# Mutating a minibinder against a DUF6314 protein

The starting design is a 93-residue minibinder that lies along a strand of a DUF6314 domain-containing protein from Oceanospirillales.

Target sequence: MYAMKASAVSLYFLGDWKANRVISGFGEITGQATFQVNDQHDDYLDFQEAMVLPSAQNKEQKPNAFRTYEYRMTSEGFDIYFSDGATKGDLFLSFAFTQASILTSHHLCIKDHYDATFAFLSDDEFELSFSVVGPKKDYSIRTRFTRI

Starting binder: MALRPVFVLKLKKIDPVPLRIFPGQAIKVSDVEIDDDDNEVSFTYEVTDNGETSEHDITIKKGEKKKIEVNDDGDYYIVYVDEDDNLHIEPGQ

Predicted complex (target, then binder):
């Protein structure tokens, strides 16, 4: 069990990470992600991911699927905000450090429920997973991030 | 919408094959026409959602954002073309 403290989590995230993602009903994809200190707020980190989805248009296996988020460090954990699109600035997930080894959070998007788990696995590895359930959705996404 | 990716596609290199997005969703872009004089791009897009497919023609000015609907459950994308002739397909609002 790897215990993470609020005072250390920003430094833990900073830098470059390899991402290995499994999406139920779709497959496995890989990519890279980065955390960088936000220019305006010392306790915010800009998260960017660039994933490689297989397609005929991506024969060179270059990143073709992107997302960004803003991680905001808090006194008791961290919050993840949307940083693109029309929901930019809205809260996505909140995680608070507890004595539990896995942190959980929930997000409601219209009628779709996103139940998230966050686990710090080592100095160099963490995992963010989702269960997505809605009227026409029932899938999971598991992403293992490994420090580069 | 919360976990759907953003795609960036070079307009002059688009093959007309489905780009799978998430379980049960795909988009195919074809028949791209670039009009540099009018600062416009026209293309056909075909969206598939859980086995249901629809096809549409669209014309957009570069920098203009347009909504394309994927299903009747509120999923959509925002599309626009940037100054370098890349088509952006962003999860919608």
């Amino acid at each position: 069990m790897y215990a993470m403290k609020a005072s250390a989590v920003s430094l833990y995230f900073l830098g470059d990470w390899k991402a290995n993602r499994v999406i139920s009903g779709f497959g496995e994809i890989t990519g890279q992600a980065t955390f960088q200190v936000n220019d305006q707020h010392d306790d915010y980190l800009d998260f960017q991911e660039a994933m490689v989805l297989p397609s005929a248009q991506n024969k060179e296996q270059k990143p073709n699927a992107f997302r960004t988020y803003e991680y905001r460090m808090t006194s008791e954990g961290f919050d993840i905000y949307f940083s693109d699109g029309a929901t930019k600035g809205d809260l996505f997930l909140s995680f608070a450090f507890t004595q539990a080894s896995i942190l959980t959070s929930h997000h409601l998007c219209i009628k779709d429920h996103y139940d998230a788990t966050f686990a710090f696995l080592s100095d160099d590895e963490f995992e963010l997973s989702f269960s997505v359930v809605g009227p026409k959705k029932d899938y999971s996404i598991r992403t293992r991030f490994t420090r580069i | 919408m919360a976990l759907r990716p953003v795609f960036v596609l070079k307009l002059k290199k688009i093959d007309p094959v489905p780009l799978r997005i998430f379980p049960g969703q795909a988009i195919k872009v074809s028949d791209v026409e670039i009009d540099d004089d009018d600062n416009e791009v026209s293309f056909t897009y075909e969206v598939t959602d859980n086995g249901e497919t629809s096809e549409h023609d669209i014309t957009i000015k570069k920098g203009e954002k347009k909504k394309i609907e994927v299903n009747d459950d509120g999923d959509y994308y925002i599309v626009y073309v940037d100054e370098d002739d890349n088509l952006h397909i962003e999860p919608g609002q």

All structures and binding effects here are a prediction model's plausible estimates, not measurements.

The binder's first strand pairs with the target through backbone hydrogen bonds between binder V6 and target F66. Just before it, binder A2 and L3 settle among target F82, F92, Y114, F130 and I141. Binder R20, F22 and P23 cover a patch formed by target I23, F26, Y139 and I141, while binder D73 and D75 form salt bridges with target K136 and K137.

## P23I

P23I gives a much poorer predicted binder. The proline, in the loop after strand 2, rests against target I23, F26 and Y139. The mutant cannot be placed reliably, so there are no new contacts to interpret.

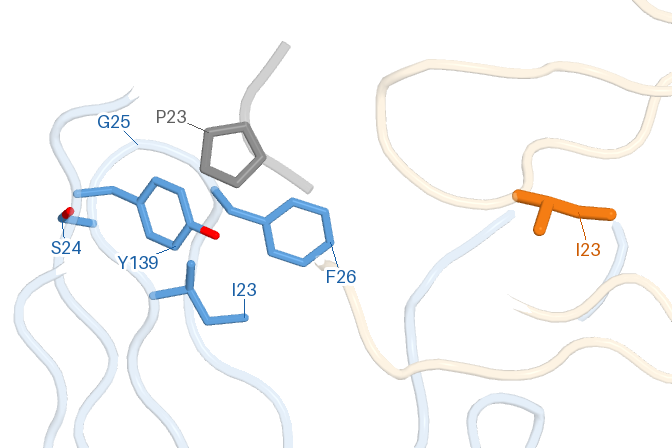
P23I overlaid on the earlier pose near target I23, F26 and Y139, with the old side chain gray, the new one orange and target residues blue. Each close-up shows one of several predicted models, with close polar atoms joined by dashes; the text goes by what most predictions agree on, which may be fewer bonds.

## Q93L

The predicted effect of Q93L is strongly negative. The binder's terminal glutamine only grazes target A86 and T87, which does not explain why the mutant's placement becomes uncertain.

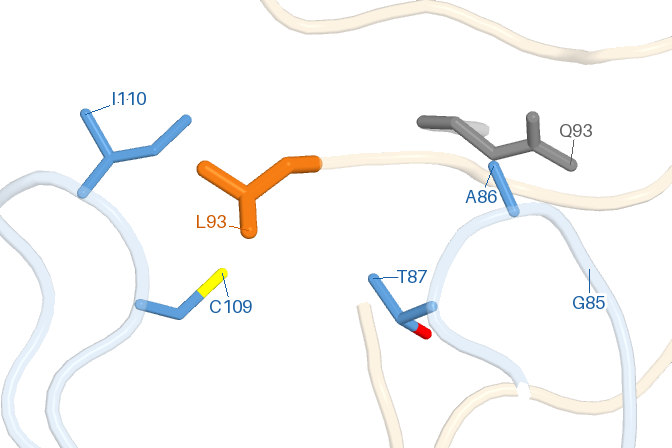
Q93L overlaid on the earlier pose near target A86 and T87.

## P5I, F22H and H88N

Together, P5I, F22H and H88N make a far poorer predicted binder, again without a dependable pose. Originally, loop residue P5 touches target A65, F22 in strand 2 meets target Y139 and I141, and H88 in strand 9 has no lasting contact. Histidine may be too polar to replace F22, but its effect is not isolated.

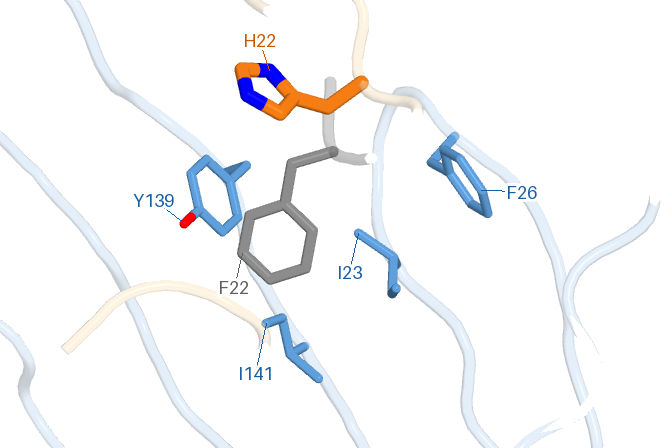
F22H overlaid on the earlier pose near target Y139 and I141.

## F7V

F7V yields a much better predicted binder and becomes the current lead. In strand 1, phenylalanine leans on target L53 and A65, whereas valine only brushes target L53 and N64. However, binder V8 gains a backbone hydrogen bond with target N64, and binder I21 reaches target L53, although binder V17 leaves target A56. The smaller, strand-favoring valine probably lets the two backbones pair further along.

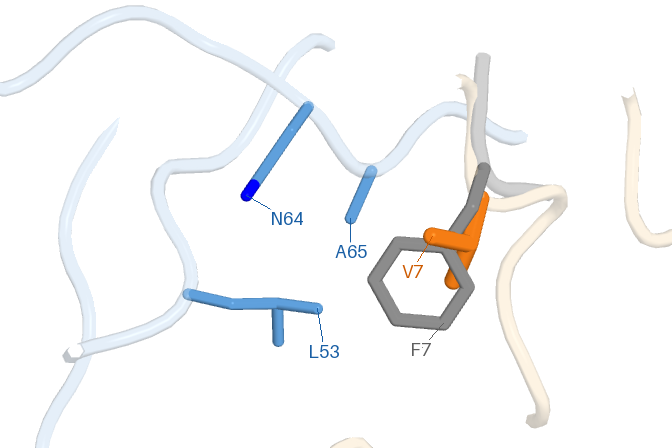
F7V beside target L53, N64 and A65.

## R20P

R20P has a negative predicted effect. Both residues lie against target F26 from strand 2, but only arginine hydrogen-bonds to its backbone, and binder I21 also loses target L53. Proline has no hydrogen-bond donor and fits strands poorly, and either could account for the decline.

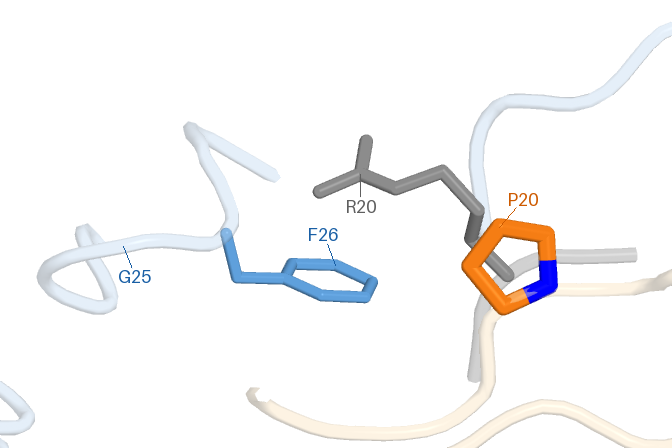
R20P beside target G25 and F26.

## P23I, Y45F and V47I

Combining P23I, Y45F and V47I gives a better predicted binder, and all three are carried forward. The new loop isoleucine keeps target I23 and Y139 but releases F26. Binder F22 gains target I23, while binder D75 loses its salt bridge to target K137. Binder positions 45 and 47, in strand 5, make no persistent target contact before or after.

P23I alone is strongly unfavorable in the starting design, so context evidently matters. F7V may make it tolerable, or the strand 5 mutations may help through the fold.

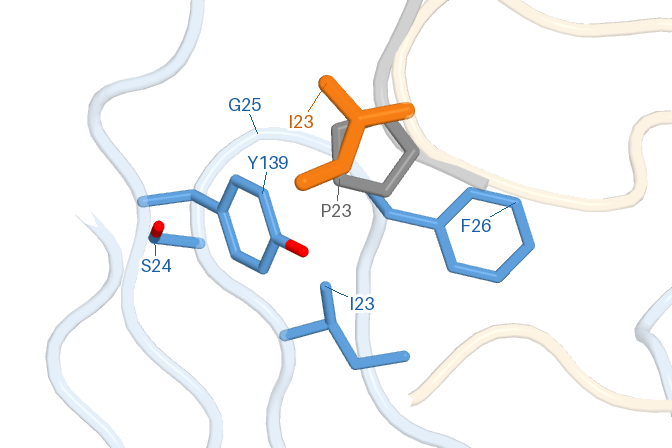
Binder P23I beside target I23, F26 and Y139.

## L19Y

With L19Y, the predicted effect is strongly negative. Leucine in strand 2 sits against target L53, while tyrosine only skims target S55 and Q57. Binder I21 loses L53 too, so the cost may come from uncovering this hydrophobic target residue.

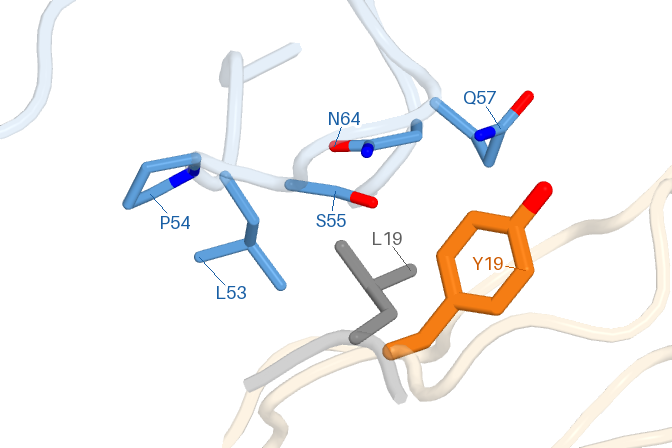
L19Y near target L53, S55 and Q57.

## V7L

The V7L mutant is a poorer predicted binder. Its strand 1 side chain shifts from target L53 to A65, and binder V6 picks up target R67. Like the original phenylalanine, leucine is larger than valine and lacks beta branching, which suggests a preference for a compact strand former.

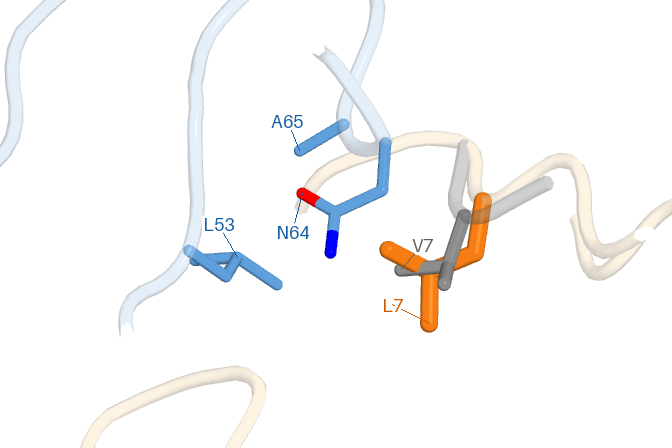
V7L beside target L53 and A65.

## L19F

L19F has a positive predicted effect, making this mutant the current lead. The ring retains target L53 and adds S55. Binder P5 gains target F66, and both binder termini, M1 and Q93, engage target K137. In exchange, binder I21 loses target L53, and binder F22 loses target I23 and I141. Phenylalanine plausibly offers more nonpolar surface without tyrosine's need to satisfy a hydroxyl.

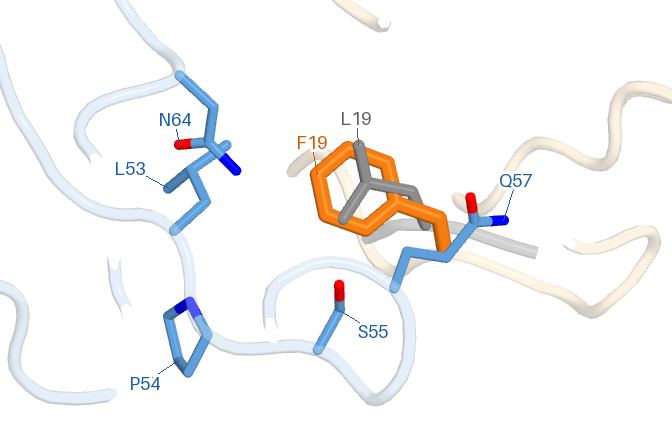
L19F beside target L53 and S55.

## V8I

V8I produces a far poorer predicted binder. Either strand 1 residue pairs with the backbone of target N64 and touches target F66, so the local contacts do not explain the drop. Binder M1 and Q93 both lose target K137, perhaps reflecting a shift in how the binder sits.

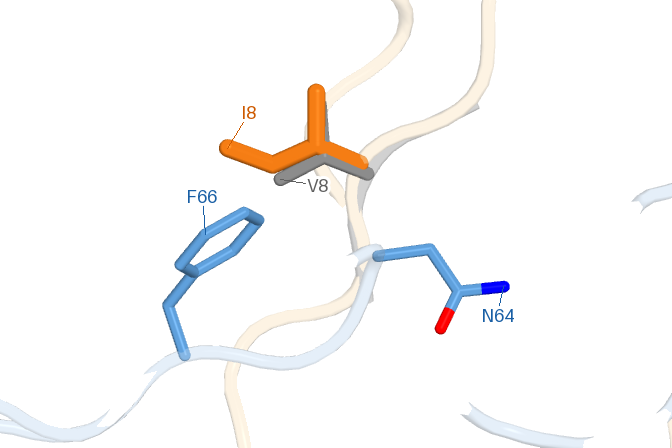
V8I beside target N64 and F66.

## I23L

For I23L, the predicted effect is large and negative. In the current lead, this loop isoleucine touches target I23, G25 and Y139, and leucine keeps only G25. Binder M1 and A2 gain backbone hydrogen bonds to target Y114, but the termini lose target K137 and binder P5 loses target F66. Since the side chains are isomers, shape is the likely cause.

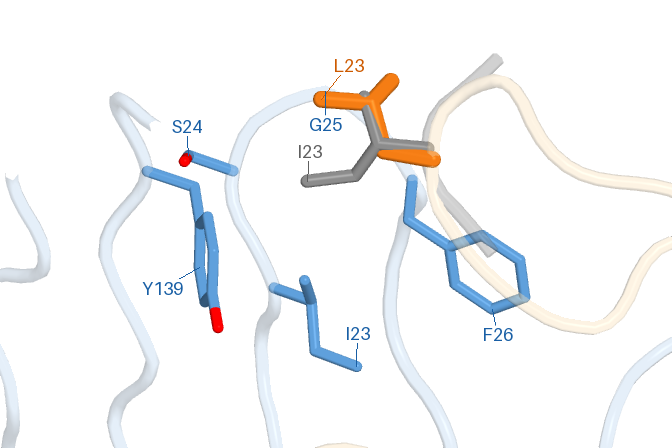
Binder I23L near target I23, G25 and Y139.

## V7M, R20P and I23P

The mutant carrying V7M, R20P and I23P is a much poorer predicted binder. Methionine spreads across target L53, N64 and A65, and binder P23 regains target F26. However, binder P20 lacks the hydrogen bond to that residue's backbone, and the termini lose target K137. The result fits the earlier costs of R20P and bulk at position 7, though their shares cannot be separated.

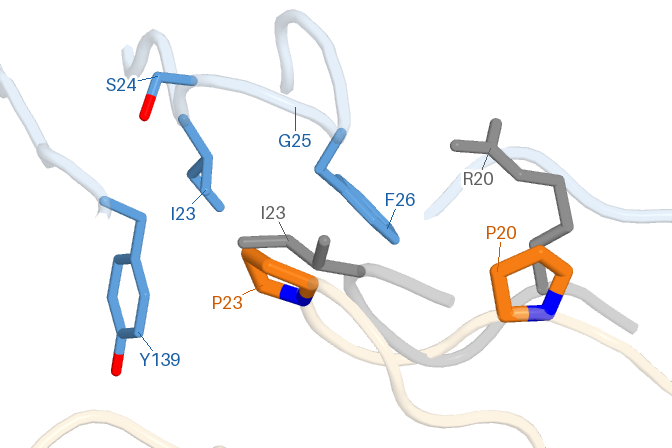
Binder I23P and R20P near target I23, F26 and Y139.

## P5D, V17Q and I23T

P5D, V17Q and I23T have a strongly negative predicted effect together. All lie in loops. Aspartate keeps target A65 and trades F66 for a salt bridge with R67. Glutamine loses valine's backbone hydrogen bond to target Q57, and threonine retains only a glancing contact with target Y139. The backbones of binder M1 and A2 also release target R67. New polar contacts, including binder K13 with target E60, apparently cannot repay these losses.

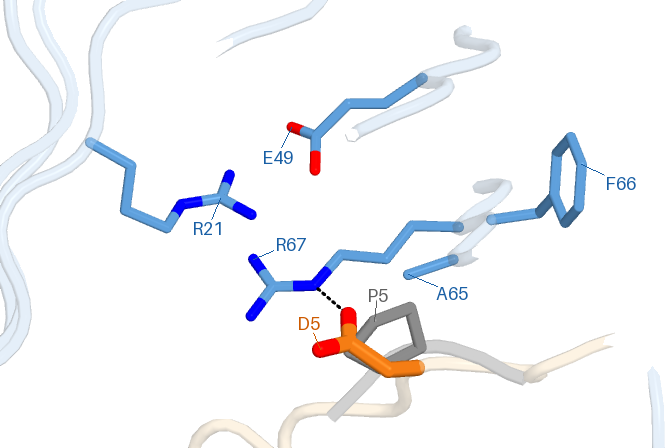
P5D near target A65, F66 and R67.

## R4Y, D15F and F19Y

Introducing R4Y, D15F and F19Y makes a far poorer predicted binder. In the loops, binder Y4 loses the backbone hydrogen bond to target R67, while binder F15 keeps its bond to target Q57 and adds side-chain contact. Binder Y19 hydrogen-bonds to target N64 but abandons L53, echoing L19Y. That makes it a suspect, though the other mutations may contribute.

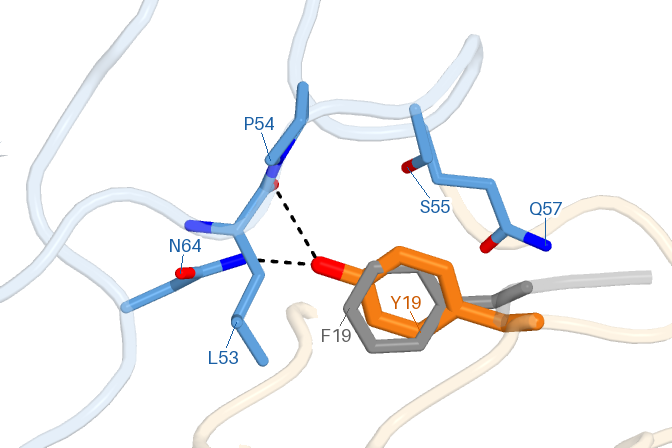
F19Y near target L53, S55 and N64.

## V8D

V8D is a much poorer predicted binder, with no trustworthy placement. Valine rests on target F66 and pairs with the backbone of target N64. Aspartate, charged and a weak strand former, probably suits neither role.

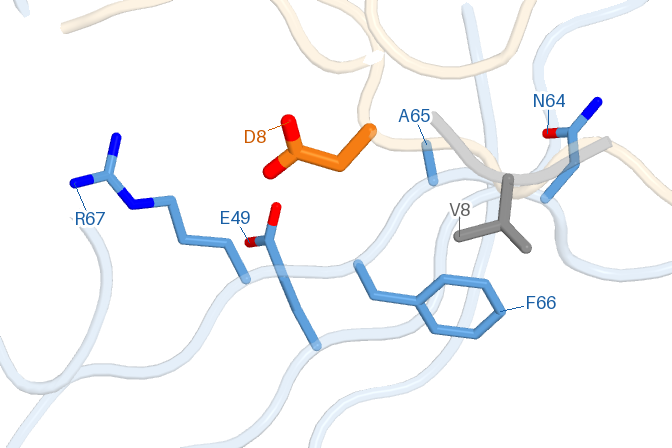
V8D overlaid on the earlier pose near target N64 and F66.

## M1D, R20F and Q93N

The predicted effect of M1D, R20F and Q93N is negative. Binder D1 replaces methionine's contact with target K137 by a salt bridge, but the shorter N93 loses its hydrogen bond to that lysine. Binder F20 stays against target F26 without bonding to its backbone. Either missing bond could matter.

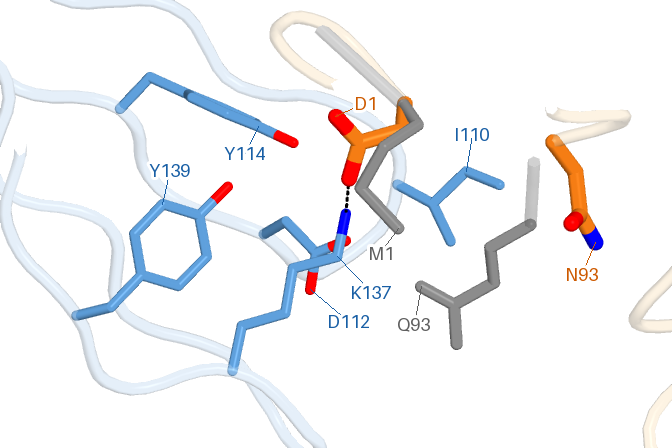
M1D and Q93N near target Y114 and K137.

## F19W

F19W has a strongly negative predicted effect. Tryptophan keeps target S55 and hydrogen-bonds to Q57, but leaves L53. Binder M1 loses target K137, binder P5 loses target F66, and binder R20 loses its hydrogen bond to target F26. As with tyrosine, polar contacts seem a poor substitute for covering target L53.

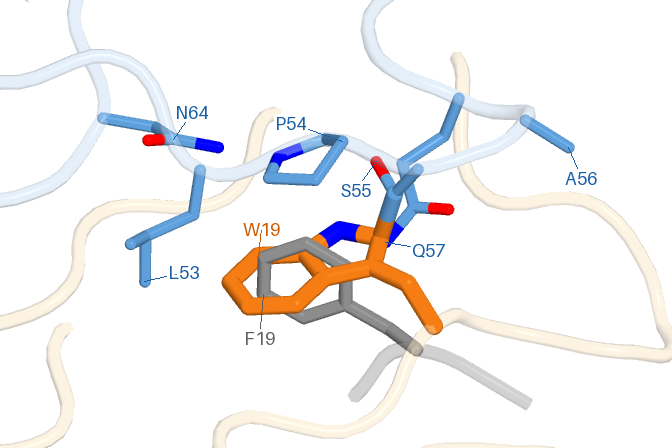
F19W near target L53, S55 and Q57.

## The final design

The best design overall carries F7V, L19F, P23I, Y45F and V47I. It is a far better predicted binder than the start, with a confidently modelled interface.

Final sequence: MALRPVVVLKLKKIDPVPFRIFIGQAIKVSDVEIDDDDNEVSFTFEITDNGETSEHDITIKKGEKKKIEVNDDGDYYIVYVDEDDNLHIEPGQ

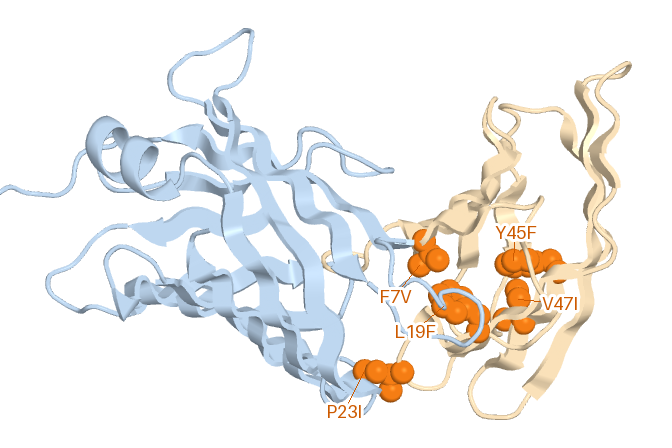
The final complex, with the target pale blue, the binder pale orange and the mutated side chains as orange spheres.

## What this target wants

The predictions favor a binder strand paired with target F66 and N64 through positions 6 and 8, with valine at both 7 and 8. Ahead of it, binder A2 and L3 occupy the aromatic patch while the nearby backbone bonds to target R67 and Y69, although neither residue is varied here.

At binder position 19, the predictions prefer a nonpolar side chain that covers target L53, with phenylalanine the best tried. Arginine suits position 20, where it both touches target F26 and bonds to its backbone. Isoleucine suits position 23 in the final context, though not in the starting one. Binder M1 and Q93 appear worth keeping for their contacts with target K137.

The predictions argue against extra bulk at binder positions 7 and 8, aspartate at 8, tyrosine or tryptophan at 19, proline at 20 and leucine at 23. They also discourage gaining a salt bridge at the expense of existing hydrophobic contacts and backbone hydrogen bonds.